Target, a Peptidase M15A C-terminal domain-containing protein from Bacteroidales: MKHFTIEELTHSDTAIGHSIANNPGAVERENLRRLAERVLDPARERLGAPIYVNSGYRNCAVNRLVGGARRSYHLQGRAADLDTRSGRNAELMRILQSLPHTELLWEQGGRWIHVAL

Starting binder, a 70-residue minibinder: DEEIERLFRRMQEYLNEQWEYLKALQELIYEAGLEDSPEGRRIQRLIEQNSALSYEFITLMEAYRAAQAA

Computed backbone of the complex, before any changes:
């Protein structure tokens, strides 16, 4: 992993605000590593600018609080919600379209991009 | 012209509102235990269609603006 850390991909303001531990297990950590190495790092390098992770791994409690699906890829450490925060989400989407993914969604008019491996 | 830009913005607002309703429906369908049912798969497909259409309008807006700047 070059540009992302497991800590960054598991950080949750929702979890912190509710005093919930959001710690992935070994399987979920390996999934996050694969997501970062095969998708997020290449995307970051091609964009040439920061990509912010609004949400990565979610445990069951966190996922329920944010209204996530019961079988969400976030529960498995296989998804991240991304935002350039520089008005470049359309460019990031084009880059992600050319990278491996099981799911890639332009959410809420492009306020963030959901990608899963 | 200001009118075409206004229509692009209004269409994006419509698609964002649709997204909100689709997500709300998905939540209710999943709470009813239907996530792995035809209904659960159908609502997910509709969300994917909204995603594709919304992105398509963004790229059309970008192309229009680029043509006007040339």
């Amino acid at each position: 992993m070059k540009h992302f850390t497991i800590e960054e991909l598991t950080h949750s303001d929702t979890a912190i605000g509710h005093s919930i531990a959001n710690n992935p297990g070994a399987v979920e950590r390996e999934n996050l590593r694969r997501l970062a190495e095969r998708v997020l790092d290449p995307a970051r390098e091609r964009l040439g600018a920061p990509i912010y992770v609004n949400s990565g791994y979610r445990n069951c409690a966190v996922n329920r609080l944010v209204g996530g699906a019961r079988r969400s890829y976030h529960l498995q450490g296989r998804a991240a919600d991304l935002d350039t925060r520089s008005g470049r989400n359309a460019e990031l989407m084009r880059i992600l379209q050319s990278l491996p993914h099981t799911e890639l969604l332009w959410e809420q008019g492009g306020r963030w991009i959901h990608v899963a491996l | 012209d200001e009118e075409i830009e206004r229509l692009f913005r209004r269409m994006q607002e419509y698609l964002n509102e649709q997204w909100e309703y689709l997500k709300a429906l998905q939540e209710l369908i999943y709470e009813a235990g239907l996530e792995d049912s035809p209904e659960g798969r159908r609502i997910q497909r509709l969300i994917e269609q909204n995603s594709a259409l919304s992105y398509e309008f963004i790229t059309l807006m970008e192309a229009y603006r680029a043509a006007q700047a040339a």

Binder helix 2 lies across the target's strand residues Leu105 and Trp106 and helical residues Ala90, Met93 and Arg94. Helix 1 meets target Ala69, Glu107, Gln108, Gly109 and Trp112, while the binder's connecting loop reaches target Arg70 and Arg71.

Nothing here is measured: structures and effects on binding are computed, and are presumably fair guesses. Each variant is made from, and compared with, the best design so far, called the template. Residues are the binder's unless marked as the target's.

## Variant 1

What do S51V, Y55N and E62A do together? The variant is far inferior by the score. No reliable pose emerges, so the cause can only be inferred: the substitutions remove a small serine beside target Leu105, a ring against target Met93 and Trp106, and a charge paired with target Arg94.

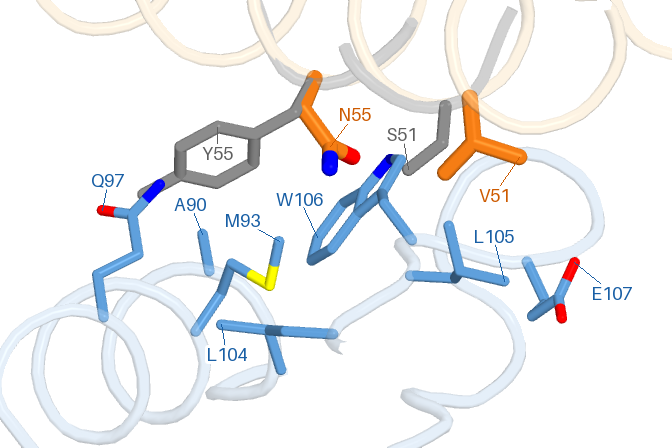
Y55N and S51V on the template's pose near target Met93, Leu105 and Trp106, with old side chains gray, new ones orange and target residues blue. In every panel, a dashed line is a polar contact in that particular model; a bond that most other predictions lack is treated as absent in the text.

## Variant 2

How do D36E and Y55H fare? By the score, the pair is inferior. His55 preserves the tyrosine's contacts, but Glu36 loses the salt bridge to target Arg71, and Asn16 and Trp19 lose hydrogen bonds. Either substitution could be responsible.

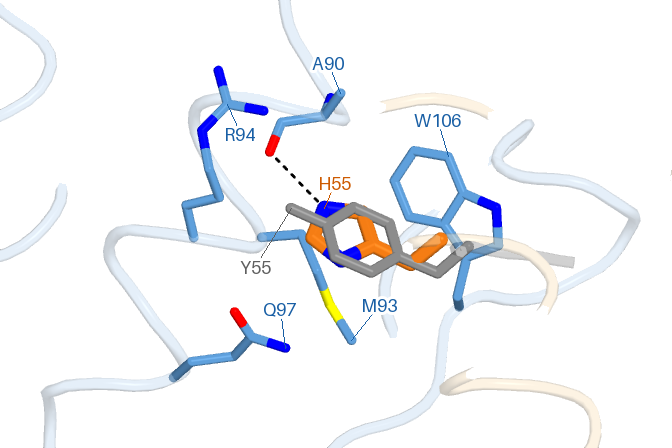
Y55H beside target Ala90, Met93 and Trp106.

## Variant 3

What does Y30D do alone? It leaves the design far inferior by the score. Tyr30 rests against target Ala69, and with a short, charged aspartate there the binder cannot be placed confidently, perhaps for want of that packing.

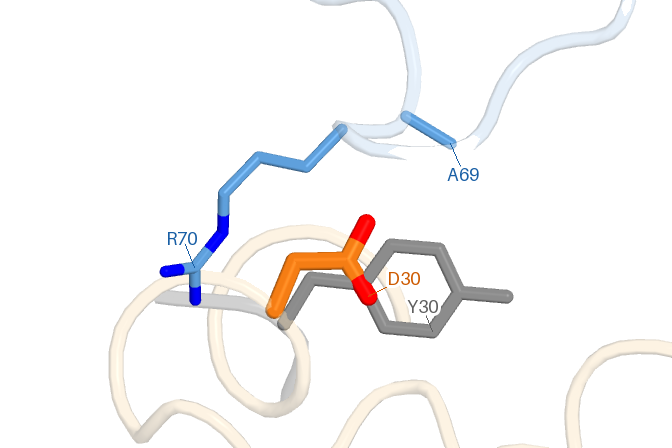
Y30D on the template's pose, beside target Ala69 and Arg70.

## Variant 4

What follows from E20D, E35D and Y55F? The score is about unchanged. Asp20 only grazes target Gln108, while Asp35 trades backbone hydrogen bonds for a salt bridge to target Arg71. Phe55 gives up the hydrogen bond to target Ala90 but extends its packing to target Arg94. Gains and losses may cancel.

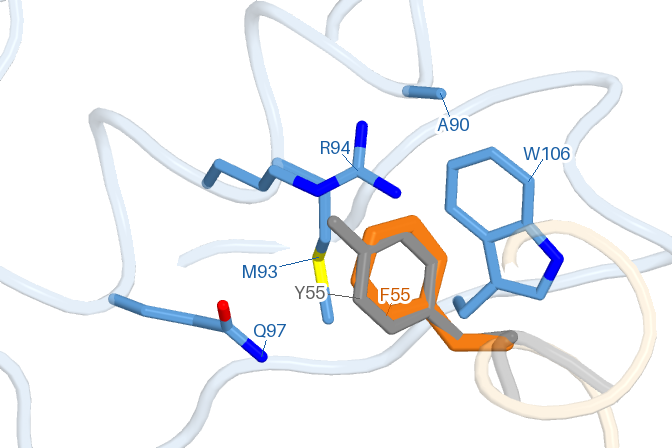
Y55F among target Ala90, Met93, Arg94 and Trp106.

## Variant 5

And Y55E? This variant is far inferior by the score, with no dependable pose. A carboxylate probably suits the nonpolar surface of target Ala90, Met93 and Trp106 much less than a ring does.

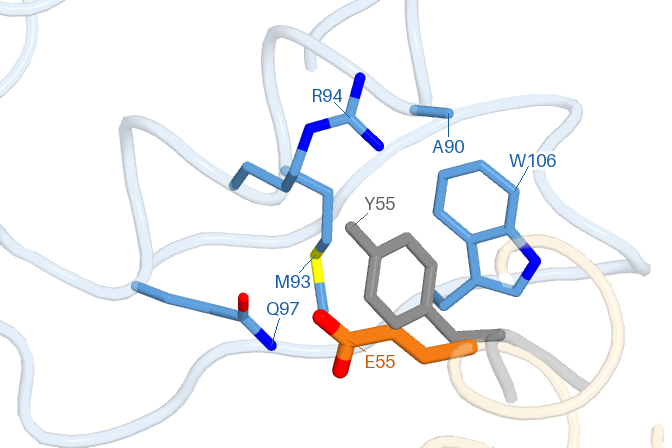
Y55E on the template's pose, near target Met93 and Trp106.

## Variant 6

What is the effect of I58T? The result is superior by the score and becomes the template. Like isoleucine, threonine lies against target Trp106, but it also forms a hydrogen bond there, which plausibly explains the gain. Elsewhere, Glu35 gains a salt bridge to target Arg71, and Trp19 shifts toward target Leu105.

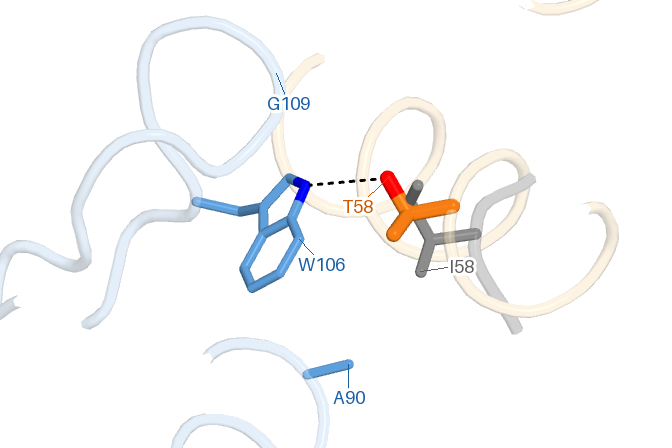
I58T with target Ala90, Trp106 and Gly109.

## Variant 7

Where do E20S and E35R lead? They give a design inferior by the score. Ser20 loses the hydrogen bond to target Gln108. Arg35 still touches target Arg71, but replaces a salt bridge with like charges, a likely cost.

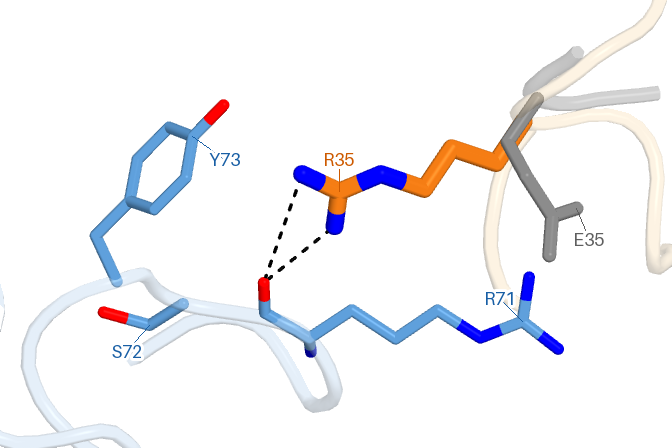
E35R beside target Arg71, Ser72 and Tyr73.

## Variant 8

How does N16S compare? It roughly ties with the template. Asn16 hydrogen-bonds to the backbone of target Gly109, whereas serine bonds to target Gln108, apparently an even exchange.

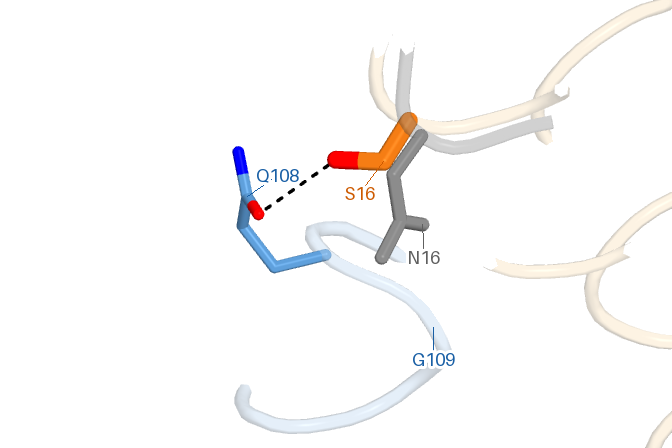
N16S with target Gln108 and Gly109.

## Variant 9

What about N16R, E20S and Y55I? By the score, the combination is far inferior. The three positions lose their hydrogen bonds to target Gly109, Gln108 and Ala90, respectively. Ile55 still meets target Met93 and Trp106, but may cover this patch less well than a ring.

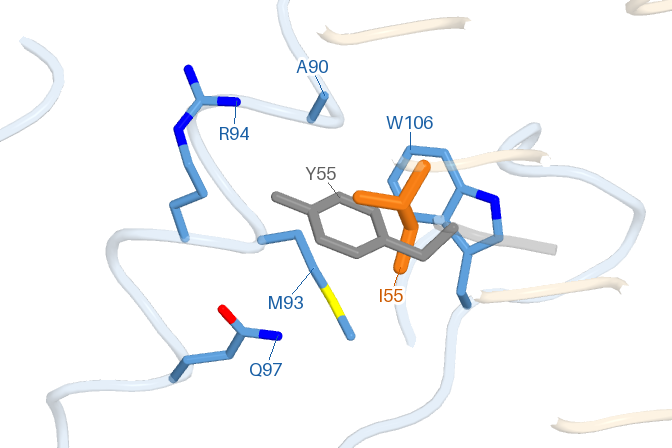
Y55I near target Ala90, Met93 and Trp106.

## Variant 10

What happens with S51W? The design is far inferior by the score, and its placement is uncertain. Ser51 sits against target Leu105 and hydrogen-bonds to the backbone of target Trp106, an approach probably too close for a bulky indole.

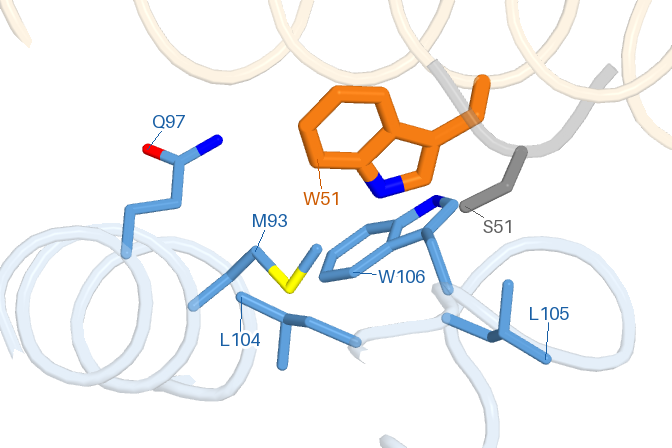
S51W on the template's pose, near target Leu104, Leu105 and Trp106.

## Variant 11

How do E27R and Y55F perform? The pair is superior by the score and is carried forward. Phe55 again exchanges a hydrogen bond for packing against target Arg94, and Trp19 returns to target Glu107, Gln108 and Trp112. Glu27 only brushes the target and Arg27 makes no lasting contact. Since Y55F also appears in the tied variant 4, neither substitution can take sole credit.

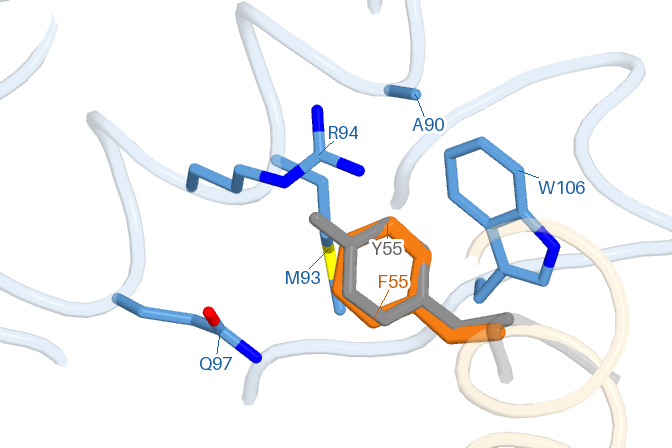
Y55F beside target Ala90, Met93, Arg94 and Trp106.

## Variant 12

What comes of F55W and T59D? The score stays about level, and the template stands. The pose changes, however: Trp55 lies among target Asn31, Arg34, Arg38, Arg78 and Leu117, and position 59 swaps a hydrogen bond to target Arg94 for a salt bridge to target Arg38. Similar scores can conceal different interfaces.

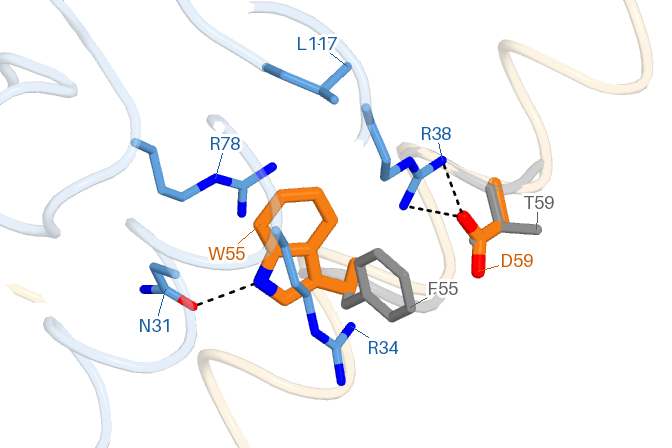
F55W and T59D near target Asn31, Arg34 and Arg38, with the template laid onto the variant's pose.

## Variant 13

What do N16Q, E35M and E62V bring? Together they are far inferior by the score. Gln16 and Met35 lose hydrogen bonds to the backbones of target Gly109 and Arg71, and Val62 cannot keep the salt bridge to target Arg94. These polar losses probably add up.

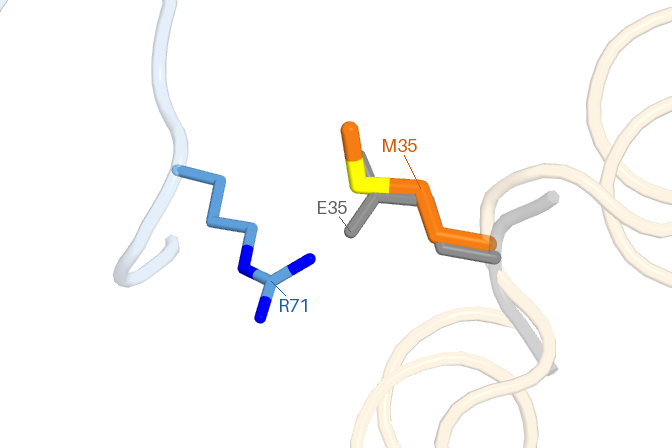
E35M beside target Arg71, with the template laid onto the variant's pose.

## Variant 14

How does Q12H fare? It scores much like the template. Gln12 has no stable contact and histidine only skims target Gly109, suggesting a peripheral position. Glu20 loses its hydrogen bond to target Gln108 without evident cost.

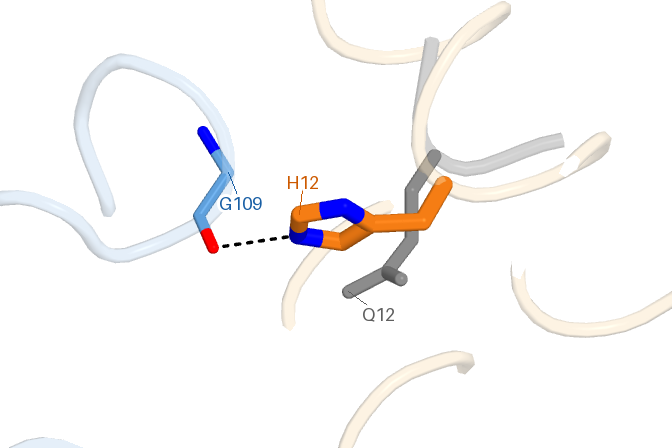
Q12H near target Gly109.

## Variant 15

What about E48K with Q68E? The score hardly moves, so neither is kept. Lys48 removes a like-charge pairing with target Glu103 and leans on target Leu105, while position 68 stays out of steady contact. The contacts do not explain why this brings no gain.

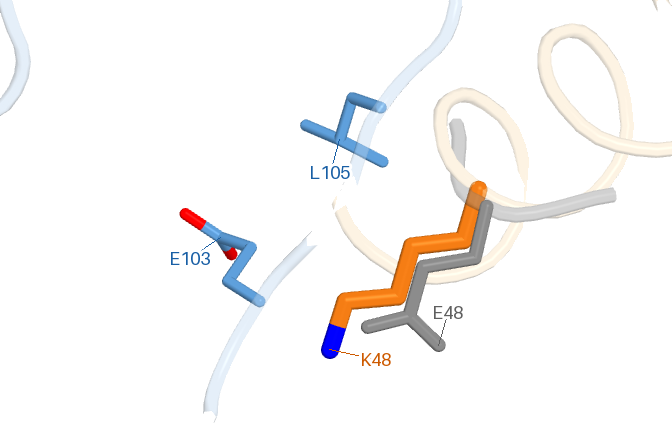
E48K with target Glu103 and Leu105.

## Variant 16

What do Q26R, Y30D and E48K do together? The variant is superior by the score and becomes the template. Unlike Gln26, Arg26 reaches the target, bonding to its Gly67 backbone and touching its Ala69. Asp30 hydrogen-bonds with target Arg70, and Lys48 again meets target Leu105. Lys23 and Glu35 gain salt bridges, while Glu35, Gln44 and Ser54 lose hydrogen bonds.

Y30D alone is far inferior in variant 3, so context matters. Arg26 may take over the tyrosine's packing against target Ala69, though no variant tests this separately.

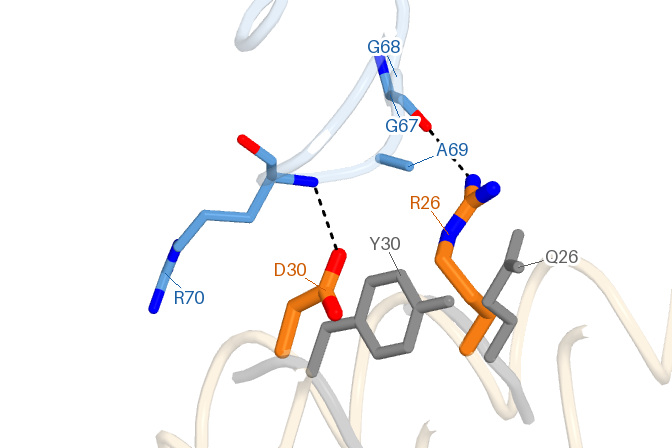
Y30D and Q26R beside target Gly67, Gly68, Ala69 and Arg70.

## What the target wants

Variant 16 is the best overall, far superior to the start by the score, with a confidently predicted interface. It carries Q26R, E27R, Y30D, E48K, Y55F and I58T.

Final binder: DEEIERLFRRMQEYLNEQWEYLKALRRLIDEAGLEDSPEGRRIQRLIKQNSALSFEFTTLMEAYRAAQAA

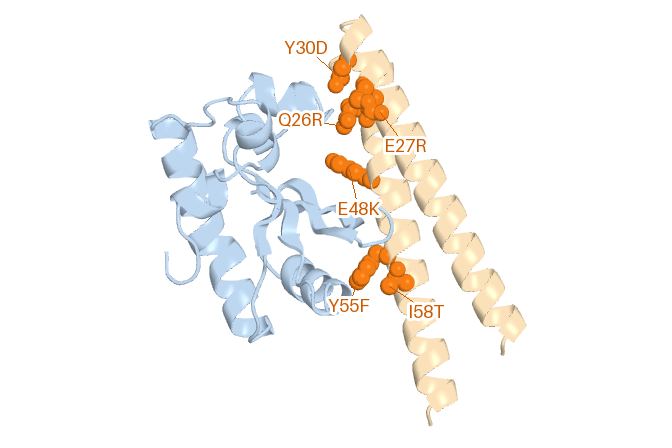
The final complex, with the target pale blue, the binder pale orange and substituted side chains as orange spheres.

On helix 2, the predictions favor a small Ser51 by the target's strand, phenylalanine or tyrosine at 55 over target Met93 and Trp106, and Thr58, which both packs and hydrogen-bonds. An acidic Glu62 complements target Arg94.

On helix 1, they favor Trp19 against target Glu107, Gln108 and Trp112, with Lys23 nearby and a short hydrogen-bonding residue at 16. The target's loop from Gly67 to Arg71 is best matched by Arg26 and Asp30 together, with acidic Glu35 and Asp36 facing its arginines.

The predictions disfavor bulk at 51, glutamate at 55 and Y30D on its own. Losing the salt bridges at 35, 36 or 62 also looks costly, though that evidence comes only from combined substitutions.